Substitutions in an antibody Fv against D-aminoacyl-tRNA deacylase

The target is D-aminoacyl-tRNA deacylase from Mycobacterium tuberculosis.

Target sequence: MRVLVQRVSSAAVRVDGRVVGAIRPDGQGLVAFVGVTHGDDLDKARRLAEKLWNLRVLADEKSASDMHAPILVISQFTLYADTAKGRRPSWNAAAPGAVAQPLIAAFAAALRQLGAHVEAGVFGAHMQVELVNDGPVTVMLEG

Starting Fv, with heavy (H:) and light (L:) chains each numbered sequentially: VH: QVQLVQSGAEVKKPGASVKVSCKASGYNFNMAAMHWVRQAPGQGLEWMGYIQANGLLIKYNEKFKGKATMTSDTSASTAYMELSSLRSDDTAVYYCARMLMTKLPLDYWGQGTTVTVSS VL: DIVMTQSPSTLSASVGDRVTITCKASQSIDTFLAWYQQKPGKAPKLLISDATNLRSGVPSRFSGSGSGTEFTLTISSLQPDDFATYFCQQLYKTPWTFGQGTKLEIK

Here is the predicted structure of the unmutated complex.
Amino acid sequence: MRVLVQRVSSAAVRVDGRVVGAIRPDGQGLVAFVGVTHGDDLDKARRLAEKLWNLRVLADEKSASDMHAPILVISQFTLYADTAKGRRPSWNAAAPGAVAQPLIAAFAAALRQLGAHVEAGVFGAHMQVELVNDGPVTVMLEG
Amino acid sequence: QVQLVQSGAEVKKPGASVKVSCKASGYNFNMAAMHWVRQAPGQGLEWMGYIQANGLLIKYNEKFKGKATMTSDTSASTAYMELSSLRSDDTAVYYCARMLMTKLPLDYWGQGTTVTVSS
Amino acid sequence: DIVMTQSPSTLSASVGDRVTITCKASQSIDTFLAWYQQKPGKAPKLLISDATNLRSGVPSRFSGSGSGTEFTLTISSLQPDDFATYFCQQLYKTPWTFGQGTKLEIK
Repeated sequence: MRVLVQRVSSAAVRVDGRVVGAIRPDGQGLVAFVGVTHGDDLDKARRLAEKLWNLRVLADEKSASDMHAPILVISQFTLYADTAKGRRPSWNAAAPGAVAQPLIAAFAAALRQLGAHVEAGVFGAHMQVELVNDGPVTVMLEG
Repeated sequence: QVQLVQSGAEVKKPGASVKVSCKASGYNFNMAAMHWVRQAPGQGLEWMGYIQANGLLIKYNEKFKGKATMTSDTSASTAYMELSSLRSDDTAVYYCARMLMTKLPLDYWGQGTTVTVSS
Repeated sequence: DIVMTQSPSTLSASVGDRVTITCKASQSIDTFLAWYQQKPGKAPKLLISDATNLRSGVPSRFSGSGSGTEFTLTISSLQPDDFATYFCQQLYKTPWTFGQGTKLEIK
């Protein structure tokens, strides 16, 4: 499981022109792009959710848990792109949607259970993601 | 309305196998895991594992590896658990229980299936 | 494996009593804990999720507290329907182990 984390001053996701998830932090928040690979499980989803929640990437080395920062969770199978050969990516390392969808839901649920305010995109939809990276700060988490 | 309906009681001899079914209705089967929980007579609850997505997402308690085999049929919204090489200490009530990936732990339980292993 | 230890194993109480059941984890499980009620011959029923969240339809006399390694289920005023066996379960790390149970009996 891969989580691409961006520190943001604002973020929203749109499907068919409608906002389906947004965060307006009173400072900084996080956008989490989540990709699922074969062999991922619920233990891994919880572990990465806990790692994200306590990741000290906000101002003054604070975590989202310290600041109660909101988190926008977005499915992103393309984090498992294989670009090592040629210019056409392959996606064979990405788990099928039947596995990815429930594990990303479990990741978001684990964040909420830890106390996070979580907004989410729509799995499998064509999503337009708008964000202002505040830093910039971009970190990849992998389990 | 969420329902989990398990197959009926089974009486088996040592060395046999048994397959318990759990038919789910009233929710998106693909967005939940089916858990199996054992309760021996007069004993507590013991987690056996979970299955989701026709076995693409599966976890066993190591204690039951080789004893229990979990499968599912997504098109029938039915989970299965097979116990092999039955012994008298496999006598128990076996529950299926739902976990939503988005929310609560084991929020709906089947009625239980009593498996009795006697010579 | 994370060991869940409940105390007491058996508790005798009268209708109207305040009852407390504890559950101790062998390591921190944050708030990843559930409480179940089981009556004889019946499947367990979920009472409380996430250590403190009362399930819809569960009477408000039930409450949960704790985080980390120590957790408490409280029944503020015992009713006849509350005589049952109670289990905690951790959902922090597989295997998702249960406590051994607490049988609540009529005094």

All structures and outcomes described here are computational predictions about the binding interface, and none has been measured.

The first candidate substitutes D to K at position L:30, and its predicted binding is stronger than that of the starting design. The aspartate sits close to a like charge, the target's E50 (residues without a chain prefix belong to the target). Lysine forms a salt bridge there instead, and turning repulsion into attraction probably outweighs a lost contact between H:M31 and P102. This candidate becomes the template, the best design so far, on which further substitutions are made.

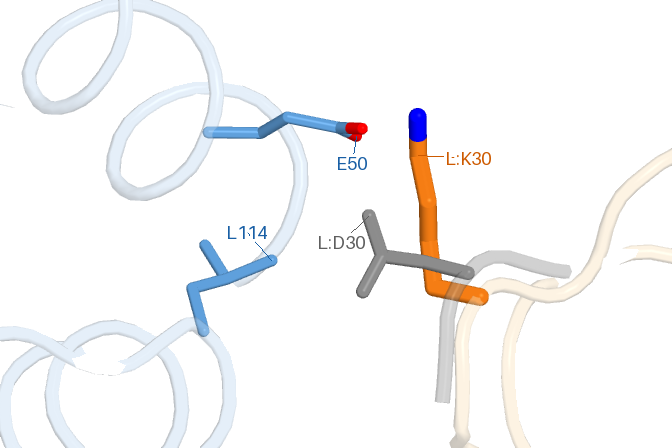
D to K at position L:30 beside E50 and L114, with the old side chain gray, the new one orange and target residues blue. Each close-up shows one of several predicted models, with close polar atoms joined by dashes; the discussion ignores those that don't recur across predictions.

Changing W to Y at position L:96 looks like an improvement in the predictions. Tryptophan rests against L42, whereas the smaller tyrosine only grazes L42 and D43. Elsewhere, H:K59 gains a salt bridge with D43, H:L57 meets D41 and H:M31 returns to P102. The smaller ring may let the heavy chain settle more closely. The template now includes L:Y96.

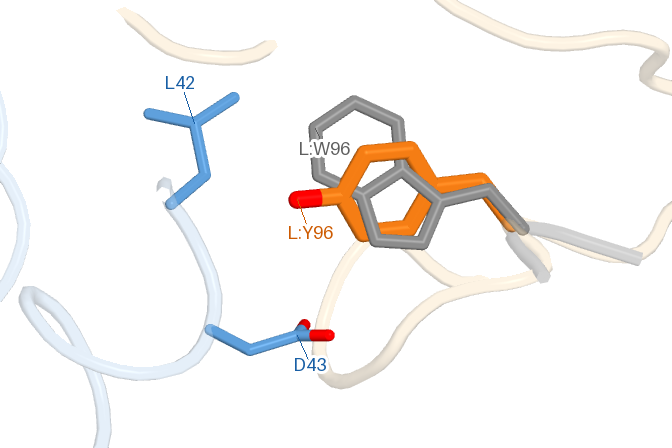
W to Y at position L:96, with the target's L42 and D43.

With T to I at position L:31 and F to Y at position L:32 in place, predicted binding is far weaker than for the template. L:T31 normally hydrogen bonds to the backbone of Q113, which an isoleucine side chain cannot do, and L:F32 lies against R46, A110, Q113 and L114. The candidate cannot be placed reliably on the target, so its contacts are unknown and neither substitution can be blamed alone. Both are dropped.

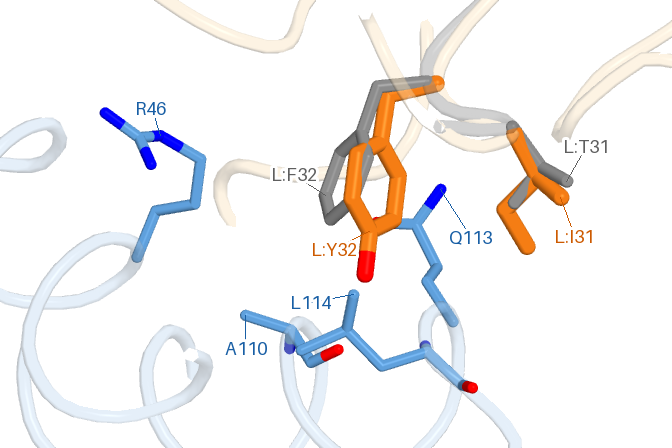
T to I at position L:31 and F to Y at position L:32, overlaid on the template's pose beside R46, A110, Q113 and L114.

With F to W at position L:32, the binder is expected to hold the target far less firmly. Tryptophan keeps R46 and A110 and adds a hydrogen bond to E50, but leaves Q113 and L114. Its neighbors L:K30 and L:T31 also lose their hold on L114 and Q113, respectively. The larger ring seems to push this loop off the helix, and new hydrogen bonds elsewhere do not compensate. L:F32 stays.

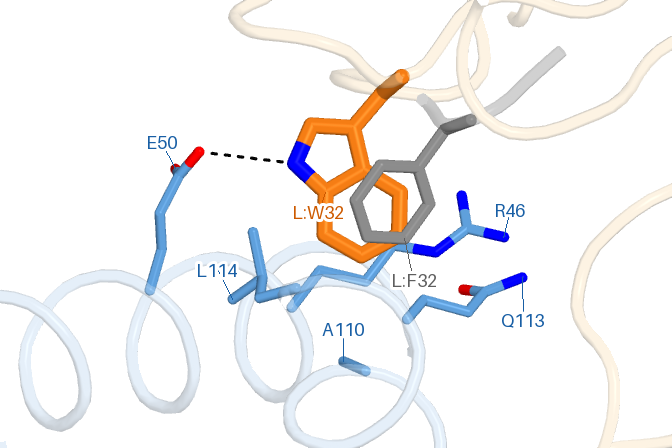
F to W at position L:32, among R46, E50, A110, Q113 and L114.

Set against the template, a candidate with Q to V at position H:52 and D to V at position L:50 is predicted to bind more strongly. H:V52 touches P102 as the glutamine did, while L:V50 stays against Q113 without the aspartate's hydrogen bond. In the third heavy-chain loop, the backbone of H:K103 gains a hydrogen bond to Q113 and H:L104 reaches A106. Compact nonpolar side chains may suit this helical face, although their separate contributions are unknown. Both valines enter the template.

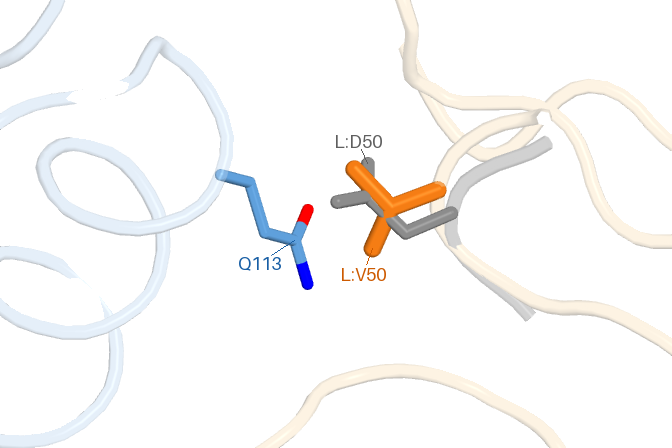
D to V at position L:50, beside the target's Q113.

The substitution of N to G at position H:30 makes no evident difference to predicted binding. Both residues only brush P102, so removing the side chain probably sacrifices little. The template keeps its asparagine.

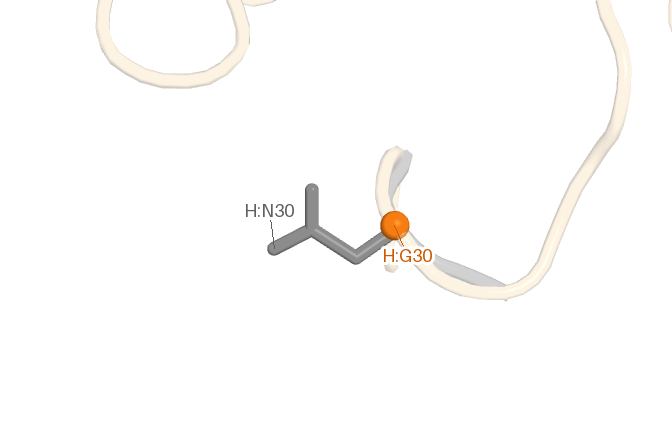
N to G at position H:30, with no target residue near enough to be drawn.

With Y to H at position H:50 and F to Y at position L:32 in place, computed binding is far weaker than for the template. H:Y50 lies against L42 and hydrogen bonds to its backbone, whereas histidine finds no lasting contact. L:Y32 keeps R46 and bonds to E50 but gives up A110, Q113 and L114. As with tryptophan, a polar group may draw the ring toward E50. Two sites are disturbed together, so the loss cannot be apportioned, and neither substitution is kept.

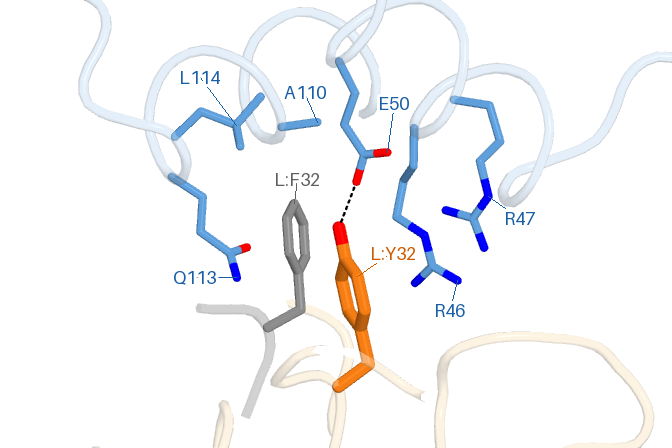
F to Y at position L:32, among R46, R47, E50, A110, Q113 and L114.

With F to I at position L:32 and V to L at position L:50, the modelled binder holds the target less firmly. Leucine touches Q113 just as valine does, but isoleucine maintains none of the phenylalanine's contacts, and the backbone hydrogen bond between H:M101 and A106 disappears. Loss of the broad, flat ring is a plausible cause, though this pair does not isolate it. The template is unchanged.

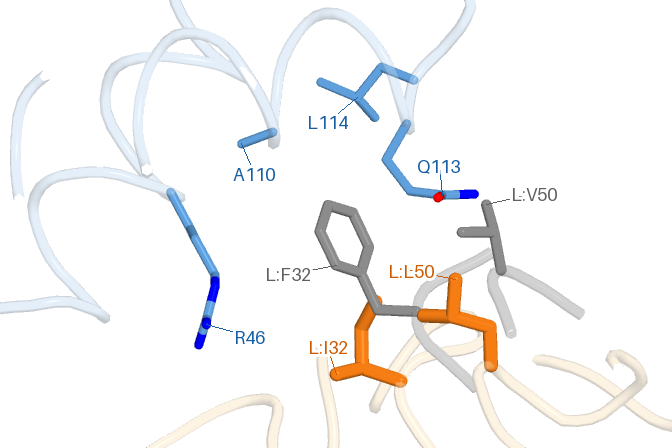
F to I at position L:32 and V to L at position L:50, with R46, A110, Q113 and L114.

Compared with the template, K to R at position L:93 gives equivalent predicted binding. Either side chain carries a positive charge and only skims D43 and R46, so the interface has little apparent reason to prefer one. Lysine is retained.

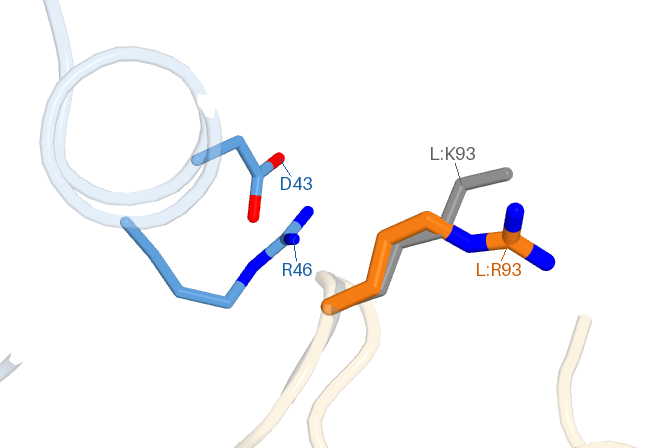
K to R at position L:93, near the target's D43 and R46.

The candidate with V to A at position L:50 looks like a tie in the predictions. Alanine still contacts Q113, while H:L104 loses that residue and H:L56 picks up P96. The full bulk of valine seems unnecessary here, but it remains in the template.

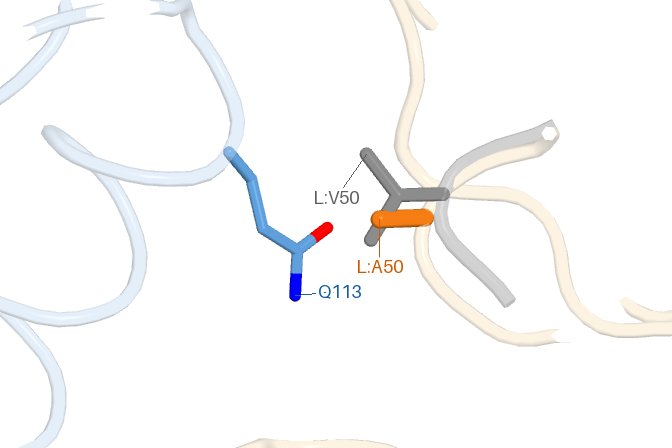
V to A at position L:50, beside the target's Q113.

With Y to R at position L:92 in place, predicted binding is about the same as for the template. Tyrosine lies against R46 and E50 and hydrogen bonds to both. Arginine replaces these contacts with a salt bridge to E50, but L:K30 loses its own bridge to that glutamate. One ion pair appears simply to displace another, and the substitution is not carried forward.

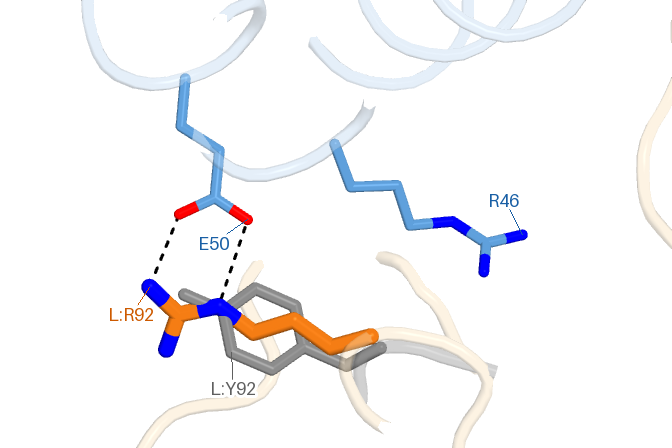
Y to R at position L:92, with the target's R46 and E50.

With Y to W at position H:50, the binder is predicted to hold the target less firmly. Tryptophan still covers L42 but makes no hydrogen bond to its backbone. H:L57 also shifts from D41 toward V99 and P102, and H:M101 loses L42. The bulkier ring probably cannot put a donor where the tyrosine hydroxyl sits. H:Y50 stays.

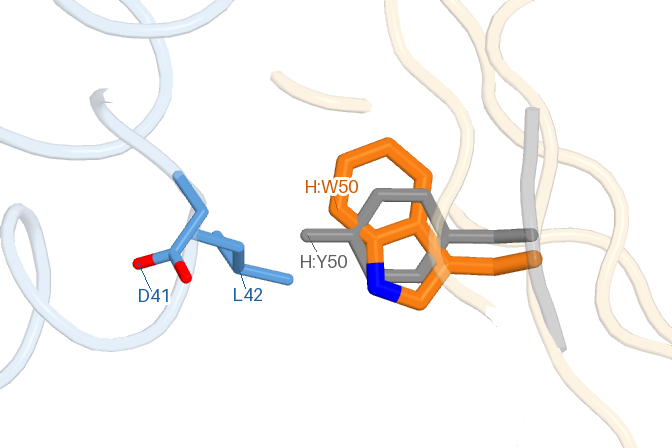
Y to W at position H:50, beside the target's D41 and L42.

Relative to the template, Y to R at position L:92 together with T to R at position L:94 is computed to bind equally well. L:R92 again pairs with E50. L:R94 keeps the threonine's backbone hydrogen bond to D43 and exchanges its side-chain bond for salt bridges with D41 and D43. Meanwhile L:T31 loses its bond to Q113 and L:F32 leaves A110. These losses, or the cost of taking charged groups out of water, may cancel the gains. Neither arginine is adopted.

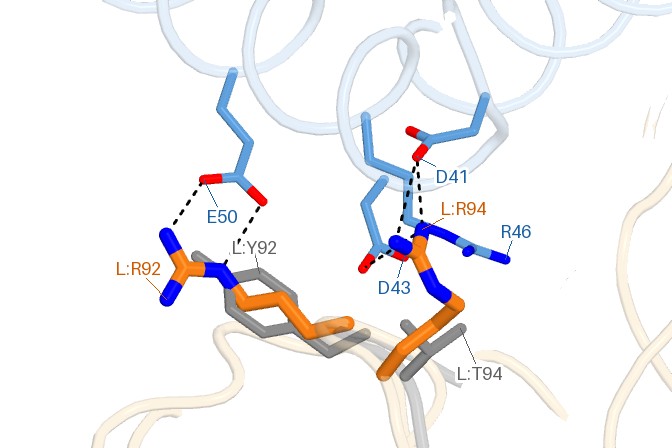
Y to R at position L:92 and T to R at position L:94, with D41, D43, R46 and E50.

Combining K to S at position L:93 with T to S at position L:94 looks neutral for predicted binding. Position L:93 remains at the fringe of the interface. L:S94 lacks the threonine's packing against D43 but preserves both the backbone and side-chain hydrogen bonds, and L:Y96 adds a bond to the same aspartate. The threonine methyl group thus seems dispensable. The template stands.

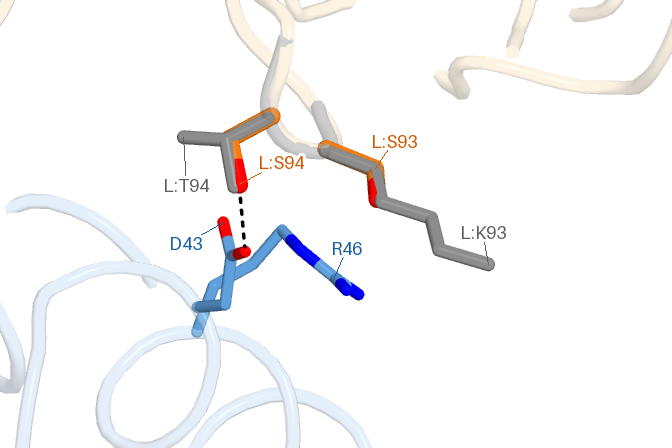
K to S at position L:93 and T to S at position L:94, near D43 and R46.

With Y to F at position H:50 in place, modelled binding is weaker than for the template. Only a hydroxyl is removed: the ring still meets L42, but the hydrogen bond to its backbone is gone, as is the salt bridge from H:K59 to D41. Histidine and tryptophan also miss this hydrogen bond, which supports the inference that it matters. Tyrosine is kept.

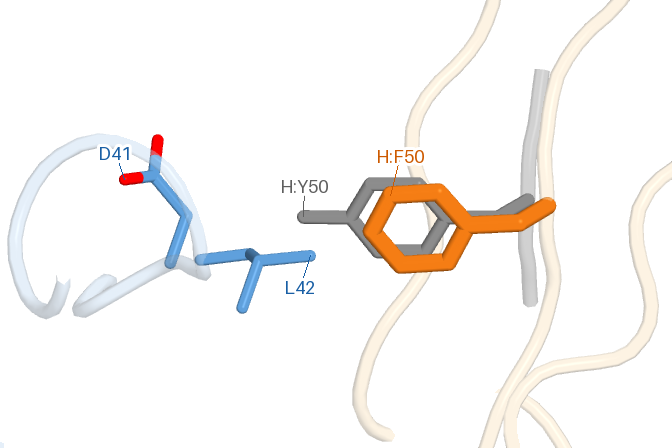
Y to F at position H:50, beside the target's D41 and L42.

With M to I at position H:101, the binder is expected to hold the target far less firmly. Methionine spans L42 and P102 while its backbone hydrogen bonds to that of A106. Isoleucine touches L42, P102, A105 and A106 but loses the bond. Around it, H:M31 leaves P102, H:M99 leaves L42 and H:L104 leaves A106. Branching close to the backbone may distort the loop, so a residue can gain neighbors while the interface suffers. Methionine stays.

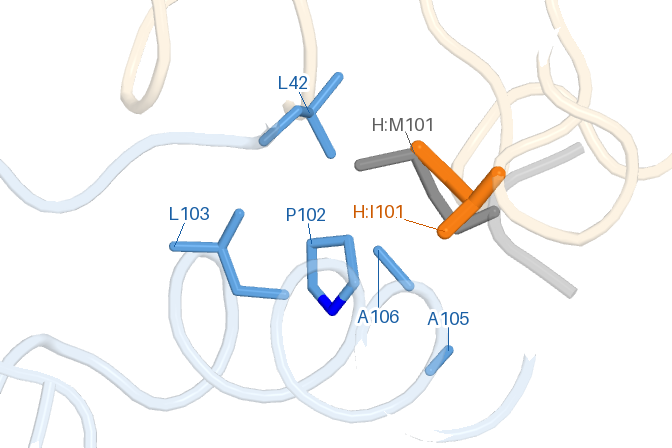
M to I at position H:101, among L42, P102, L103, A105 and A106.

Against the template, Y to V at position L:92 gives equivalent predicted binding. Valine scarcely reaches D43 and R46 and gives up the tyrosine's hydrogen bonds to R46 and E50. A new bond from the backbone of L:L91 to R46 may compensate, but the contacts do not fully explain this tolerance. The substitution is not adopted.

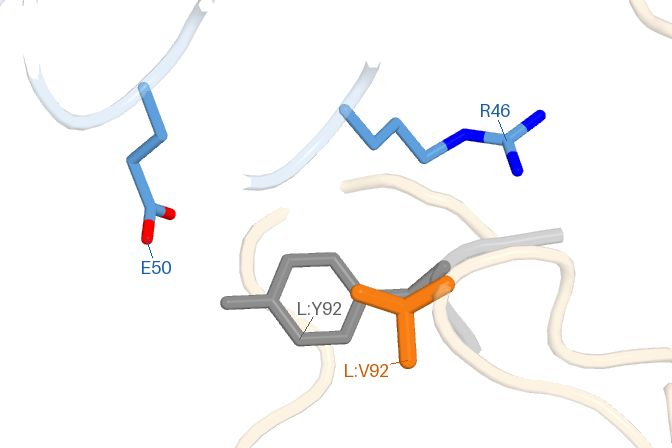
Y to V at position L:92, with the target's R46 and E50.

The best design overall carries D to K at position L:30, W to Y at position L:96, Q to V at position H:52 and D to V at position L:50. It is predicted to bind far more strongly than the starting Fv, and its interface is modelled with confidence.

Final sequence: VH: QVQLVQSGAEVKKPGASVKVSCKASGYNFNMAAMHWVRQAPGQGLEWMGYIVANGLLIKYNEKFKGKATMTSDTSASTAYMELSSLRSDDTAVYYCARMLMTKLPLDYWGQGTTVTVSS VL: DIVMTQSPSTLSASVGDRVTITCKASQSIKTFLAWYQQKPGKAPKLLISVATNLRSGVPSRFSGSGSGTEFTLTISSLQPDDFATYFCQQLYKTPYTFGQGTKLEIK

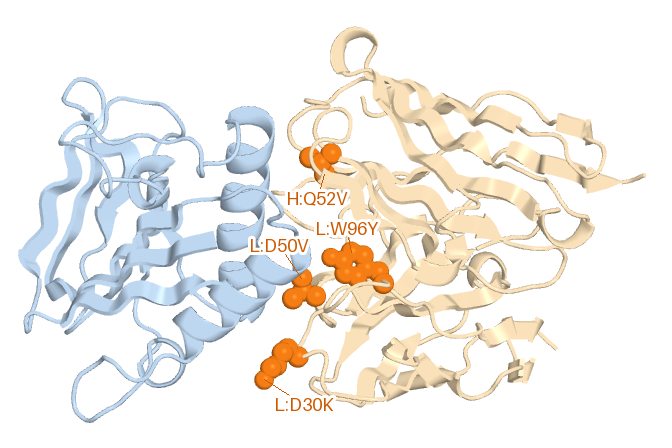
The whole final complex, with the target pale blue, the binder pale orange and side chains that differ from the start as orange spheres.

The predictions favor a binder that lays largely nonpolar side chains over L42 and the helical face from P102 to L114, secured by hydrogen bonds to the target's backbone. Position H:50 is best served by tyrosine, whose ring and hydroxyl both engage L42. Position H:101 suits a flexible, unbranched methionine, and L:32 a phenylalanine reaching from R46 to L114. Valines at H:52 and L:50 are favored as a pair, with alanine serving equally at L:50, and tyrosine is preferred to tryptophan at L:96.

Along the target's acidic residues, the predictions favor a positive charge at L:30 facing E50, accompanied in the best design by H:K59 bridging D41 and D43. Threonine, serine and arginine at L:94 all preserve a backbone bond to D43, and H:30, L:92 and L:93 tolerate the replacements tried. Extra arginines at L:92 and L:94 bring no predicted gain. The things to avoid are a negative charge beside E50, loss of the hydroxyl at H:50, branching near the backbone at H:101, and replacements at L:32 that surrender Q113 and L114, even in exchange for a new hydrogen bond.